User: The binder covers the edge and one face of a β-sheet in a DUF2187 domain-containing protein from Bacillus.

Target sequence: MKYSMFKIISYARDLQIGEPIFIDDDKGGKHGIVREIVSVKWADCDRVEIRGIATLITKEEYKKELEKMYNEKN

Starting minibinder: NVTEAIEFDEEEILSKYPSEINKILEKVYSLYGKENRIVVPLKDKKDLSKKARQQIAFVLIRQLSEFAKKKKITIKFELSDDDTLTIQ

Computed backbone of the complex, before any changes:
């Protein structure tokens, strides 16, 4: 199974296991599903650095997962 | 969001470093439940590139997450910038 480790810097929020994420890299980006959260650290006064592992998925699968997540919150 | 991404194939890394990974896993399995904190200092593996140390660390996290799921326990991971993996 193909994975990507990721590091993002984001405003303080919980990143959830199972959440679809877009991993912006210099090569057009990747789409993933969060599988593990490895660390959460302060990056600066209002942002956190989150490191984790995601399963790589297609853009089409990513769109379906986003729609599923939205519908589950309704 | 600013992201950093390093792809890895779990089976490829396991086949490339089987002895290293399996020795670490066996040690962690023997200490789990007996130690509050287990430290894996991959930084001491000077024969390995930084990329290789990070790939091994993430495979270890994947394998230990499966172990925790099977045992129905919670494990916390921390991977430092100097490639020290801490397991609690």
């Amino acid at each position: 199974m193909k994975y990507s480790m990721f590091k993002i810097i984001s405003y303080a929020r919980d990143l959830q296991i199972g959440e679809p994420i877009f991993i912006d890299d210099d090569k057009g980006g990747k789409h993933g599903i969060v599988r593990e959260i490895v660390s959460v650290k302060w990056a600066d006064c209002d942002r956190v650095e989150i490191r984790g592992i995601a399963t790589l998925i297609t853009k089409e699968e990513y769109k379906k997962e986003l729609e599923k997540m939205y519908n589950e919150k309704n | 969001n600013v992201t950093e991404a390093i792809e890895f194939d779990e089976e490829e890394i396991l086949s490339k470093y089987p002895s290293e990974i399996n020795k670490i896993l066996e040690k962690v399995y023997s200490l789990y439940g007996k130690e509050n904190r287990i430290v894996v200092p991959l930084k001491d593996k000077k024969d390995l590139s930084k990329k290789a140390r990070q790939q091994i660390a993430f495979v270890l996290i994947r394998q230990l997450s499966e172990f925790a799921k099977k045992k129905k326990i919670t494990i916390k991971f921390e991977l430092s910038d100097d490639d020290t993996l801490t397991i609690q």

How do they meet?

Advisor: The binder's first strand pairs with target Y3, M5 and K7, while its third helix lies over target E36, V38 and I53. Every structure and binding effect here, however believable, is computed rather than measured.

User: The first candidate changes the binder's T to E at position 3, E to I at 7 and E to M at 10. What happens?

Advisor: T3 grazes target K7, E7 touches target L56 and salt-bridges K30, and E10 rests on target Y3. Predicted binding is about unchanged, so the start remains the incumbent. No reliable pose emerges to explain why.

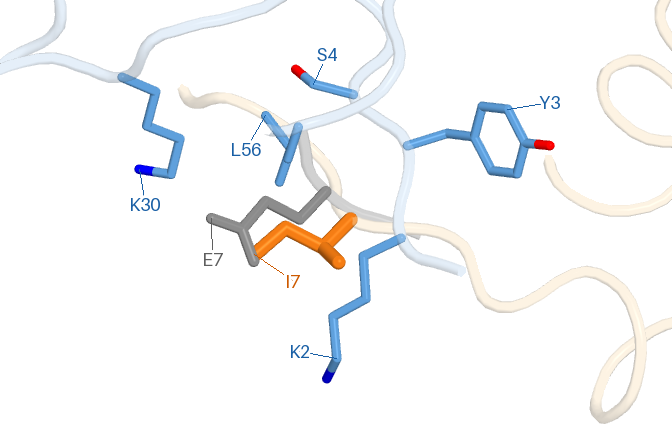
E to I at position 7 near target K30 and L56, with the old side chain gray, the new orange and the target blue. In every panel, a dashed line is a polar contact in that particular model; the discussion ignores those that don't recur across predictions.

User: What about S to N at position 65 with L to V at 79?

Advisor: S65 hydrogen-bonds to target E36, and L79 makes a backbone hydrogen bond to target R51. This candidate is expected to be a weaker binder. Its placement is uncertain, and either mutation could be responsible.

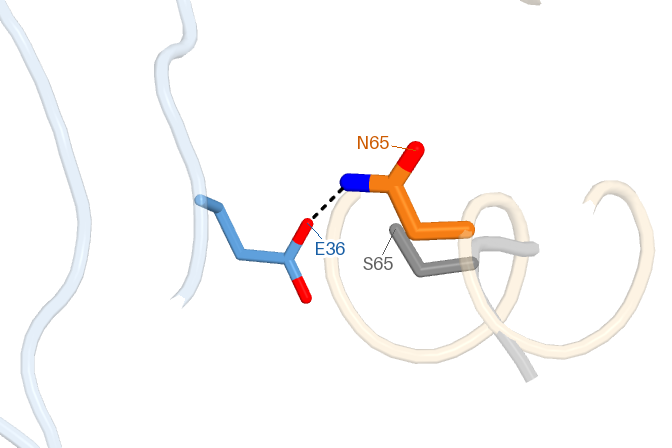
S to N at position 65, beside target E36.

User: And E to Q at both 4 and 7?

Advisor: These glutamates salt-bridge target K7 and K30, respectively. Replacing them is predicted to impair binding. There is no dependable pose, but glutamine lacks the charge that complements those lysines.

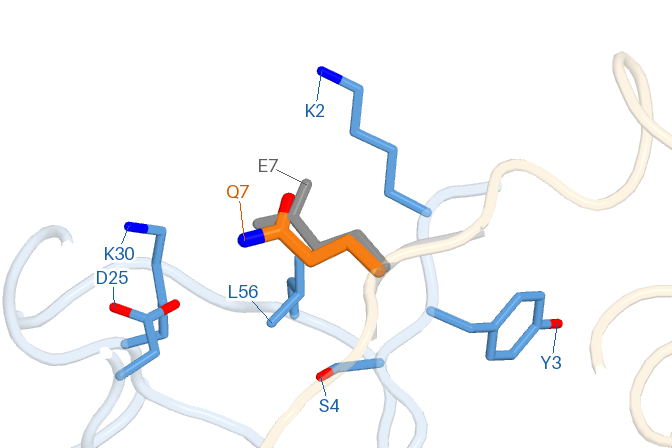
E to Q at position 7, with target S4, K30 and L56.

User: Suppose E becomes K at 78 and D becomes V at 81.

Advisor: E78 skims target V38, while D81 salt-bridges target K41 and R51. The candidate is inferior by the score. Its contacts are unresolved, though losing two acids and adding a lysine plausibly suits this basic patch poorly.

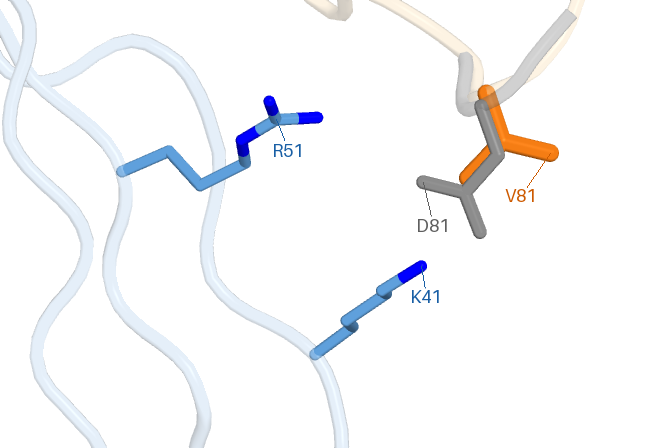
D to V at position 81, near target K41 and R51.

User: How about F to V at 8 with Q to I at 54?

Advisor: F8 pairs with target Y3 and presses against Y3 and I53; Q54 has no lasting target contact. Weaker binding is expected. Valine may fill the ring's space poorly, but no trustworthy pose confirms that.

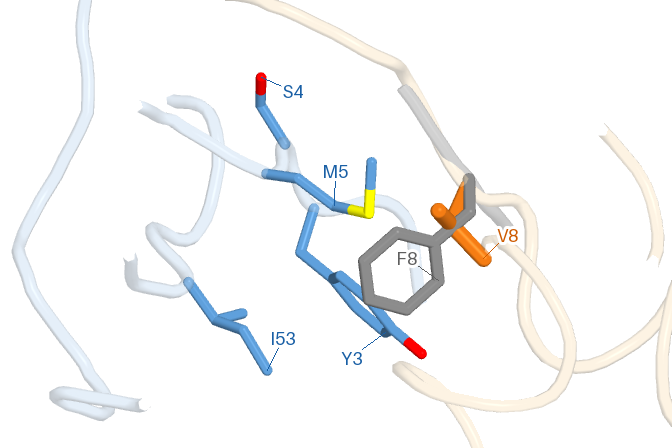
F to V at position 8, with target Y3, M5 and I53.

User: Take E to L at 4, I to V at 6 and I to N at 61.

Advisor: E4 pairs with and salt-bridges target K7, I6 pairs with target M5, and I61 covers target E36, V38 and I53. Together the mutations are predicted to impair binding. With the pose uncertain, the lost charge and the polar asparagine at a largely greasy patch are only suspects.

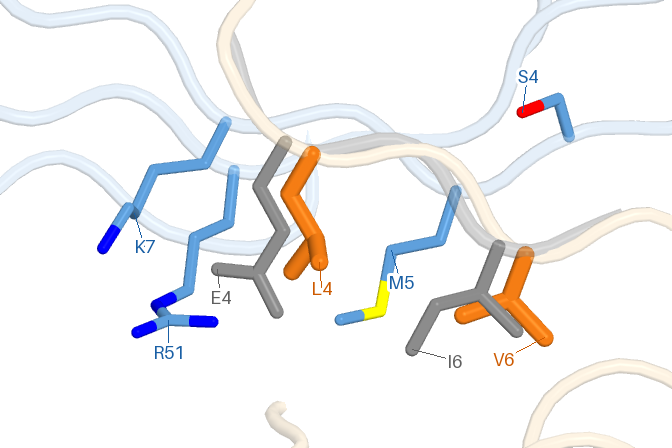
E to L at position 4 and I to V at 6, near target M5, K7 and R51.

User: What of E to Y at 10 with S to G at 65?

Advisor: E10 leans on target Y3, and S65 hydrogen-bonds to target E36. By the score, this pair is inferior. No clear pose results, though glycine gives up the hydroxyl and tends to loosen helices.

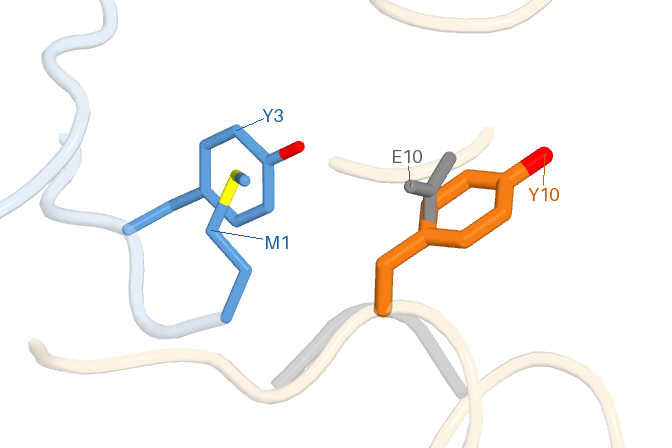
E to Y at position 10, beside target M1 and Y3.

User: And T to Q at 3 with E to K at 7?

Advisor: T3 brushes target K7, and E7 salt-bridges target K30. The prediction is for a weaker binder, so the start is still the incumbent. The geometry is unsettled, but the new lysine could repel target K30.

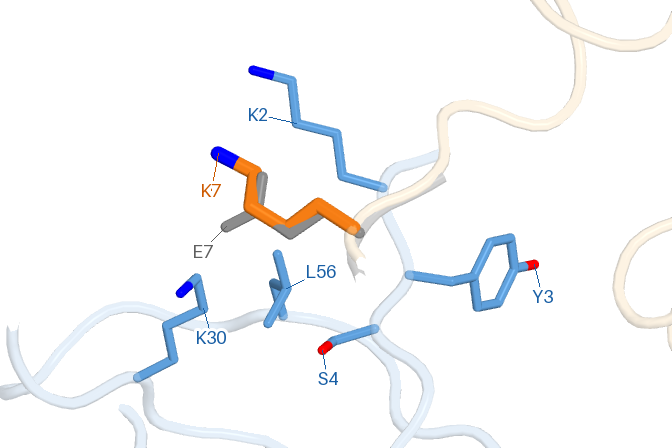
E to K at position 7, near target K2, K30 and L56.

User: What comes of A to S at 5 with S to F at 65?

Advisor: A5 lightly touches target S4, M5 and I23, while S65 hydrogen-bonds to target E36. This candidate is expected to be a far stronger binder and becomes the incumbent. Binder S5 hydrogen-bonds to target S4, and F65 lies across target E36 and V38. Binder E4 also gains a salt bridge to target R51. The ring probably covers surface that serine leaves open, although this pair cannot apportion the credit.

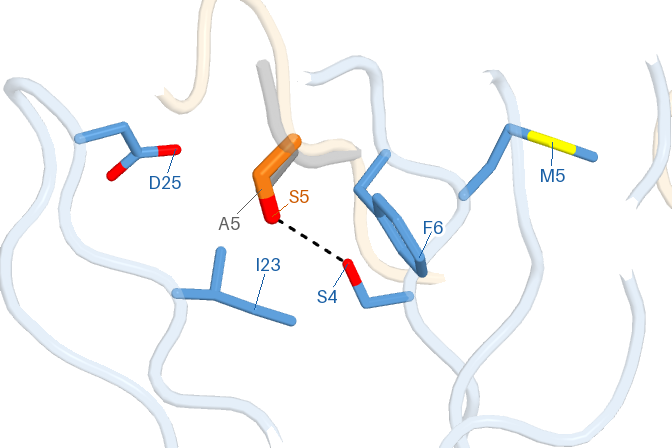
A to S at position 5, among target S4, F6 and D25.

User: From there, what about V to I at 2 and T to V at 3?

Advisor: V2 sits against target I8 and I23; T3 now pairs with target K7 and touches I9. The score is essentially level, and the incumbent stays. Binder I2 keeps the same partners, and V3 keeps the pairing while touching target K7, I8 and I9. Binder E4 loses its bridge to target K7, perhaps offsetting the added packing.

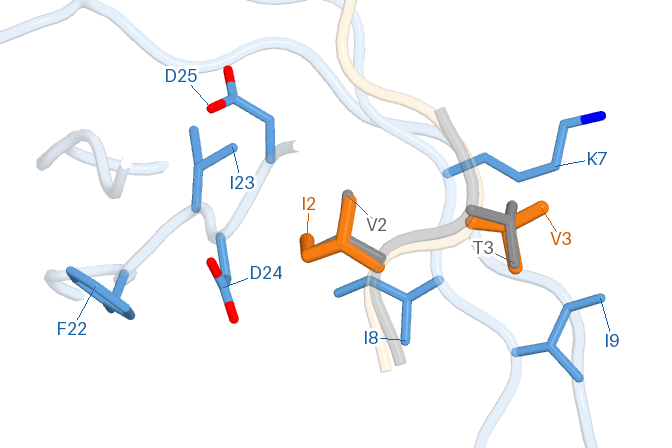
V to I at position 2 and T to V at 3, along target K7, I8, I9 and I23.

User: Consider S to P at 5, I to G at 6 and F to S at 58.

Advisor: S5 hydrogen-bonds to target S4, I6 pairs with target M5, and F58 rests on that methionine. These mutations are predicted to impair binding severely. No credible pose remains. Proline lacks a backbone NH and glycine is very flexible, so they may disrupt the pairing strand.

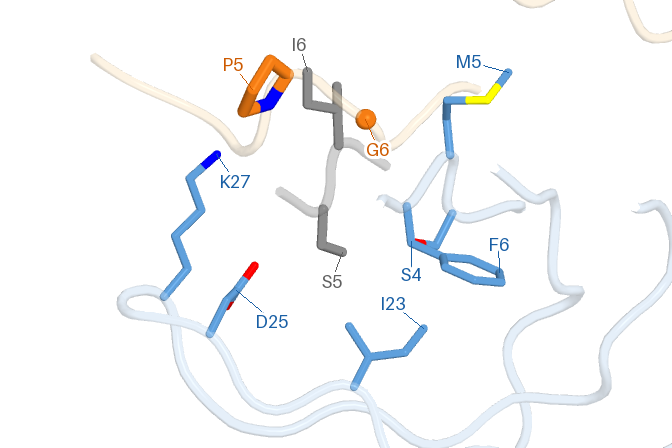
S to P at position 5 and I to G at 6, overlaid on the earlier design's pose near target S4, M5 and F6.

User: What if V to I at 2 and T to V at 3 come with I to V at 6?

Advisor: V2 meets target I8 and I23, T3 meets target K7 and I9, and I6 pairs with target M5. Expected binding hardly moves, leaving the incumbent in place. Binder I2 and V3 behave as before, and V6 preserves the pairing, presumably because valine also suits strands.

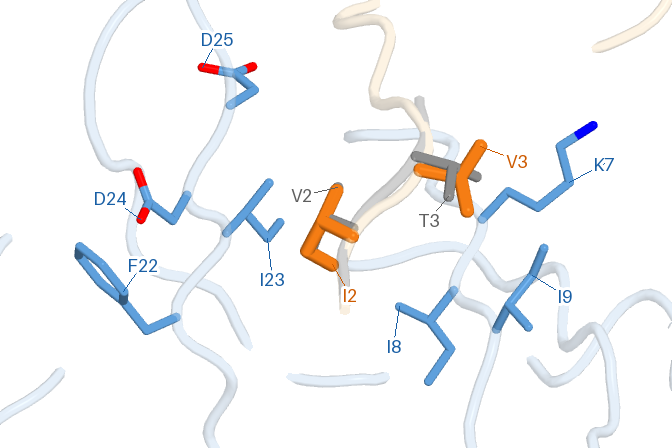
V to I at position 2 and T to V at 3, beside target K7, I9 and I23.

User: And I to V at 6 with F to L at 65?

Advisor: I6 pairs with target M5, and F65 spans target E36 and V38. The result is far inferior by the score. Binder V6 still pairs, but L65 reaches only target E36, and binder N1 loses its pairing with target I9. Since valine at 6 is tolerated in the previous candidate, losing the broad ring is the likelier cause.

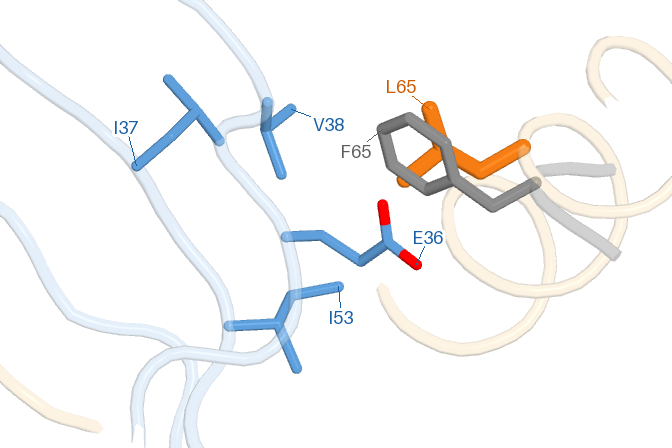
F to L at position 65, over target E36, V38 and I53.

User: How does F to G at 58 with E to D at 78 fare?

Advisor: F58 lies on target M5, and E78 has no persistent target contact. The pair is predicted to improve binding, making this the incumbent. Binder G58 scarcely reaches target M5 and I53, while D78 salt-bridges target K41. Binder I6 and I61 gain packing on target M5 and I53, respectively. The new bridge, room left by the ring, or both could explain the gain.

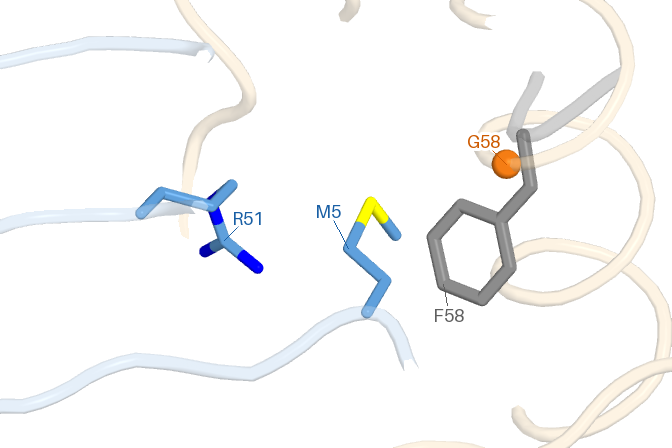
F to G at position 58, near target M5 and R51.

User: What about E to I at 10 and L to E at 79?

Advisor: E10 pairs with target M1 and touches Y3; L79 nestles against target M5 and R51, with a backbone hydrogen bond to the latter. A weaker binder is expected, so neither mutation is kept. Binder I10 retains target Y3 but loses the pairing, and E79 only grazes target S39 and K41. Both losses may contribute.

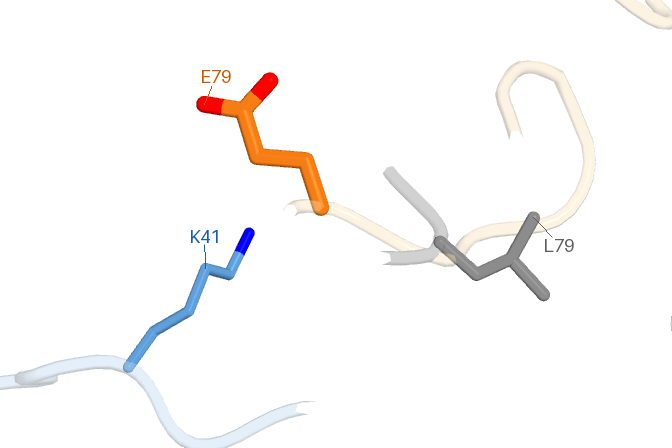
L to E at position 79 near target K41, with the old binder overlaid on the new pose.

User: And T to V at 3, R to L at 62 and D to Q at 81?

Advisor: T3 pairs with target K7 and touches I9. R62 contacts target Y3 and I53, hydrogen-bonding to Y3 and salt-bridging E36, while D81 now salt-bridges target K7. This candidate is superior by the score and becomes the incumbent. Binder V3 lies against target K7 and I9, L62 keeps target Y3 and I53, and Q81 barely reaches target K7. Binder E7 and E66 gain bridges to target K30 and R35, respectively. These and the more hydrophobic packing may outweigh the lost polar contacts, but no mutation is isolated.

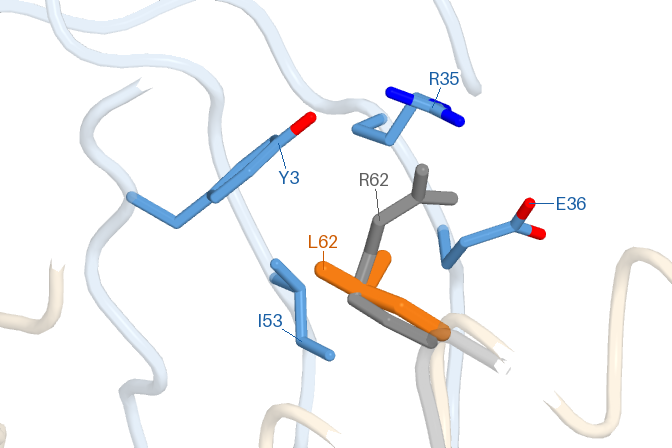
R to L at position 62, among target Y3, R35, E36 and I53.

User: Which design is best overall?

Advisor: That one, predicted to bind far more strongly than the start, with a confidently modelled interface. It carries V3, S5, G58, L62, F65, D78 and Q81.

Final sequence: NVVESIEFDEEEILSKYPSEINKILEKVYSLYGKENRIVVPLKDKKDLSKKARQQIAGVLILQLFEFAKKKKITIKFDLSQDDTLTIQ

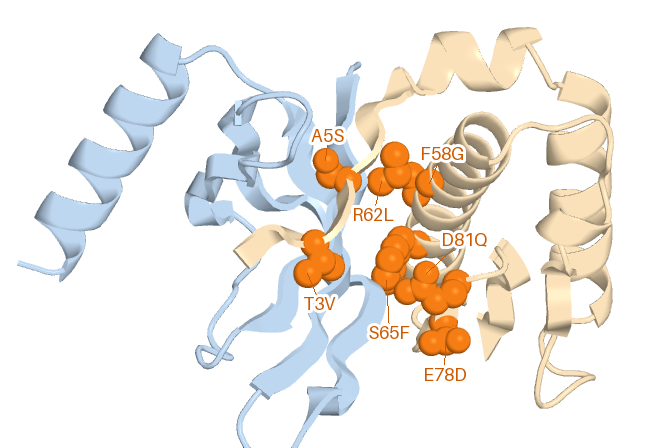
The whole final complex, with the target pale blue, the binder pale orange and side chains that differ from the start as orange spheres.

User: What does this target want from a binder?

Advisor: The predictions favor an unbroken strand pairing with the target edge from M1 to I9, with branched hydrophobic side chains at binder positions 2, 3 and 6, and F8 against target Y3. On the sheet's face they favor binder F65 over target E36 and V38, with binder I61, L62 and L79 covering target I53, Y3 and M5. Position 58 needs no bulk. Acids at binder positions 4, 7, 66 and 78 complement the target's lysines and arginines.

Though drawn from combined mutations, the predictions argue against proline or glycine in the pairing strand, lysine at 7 or 78, polar residues at 61 or 79, and smaller replacements for F8 or F65.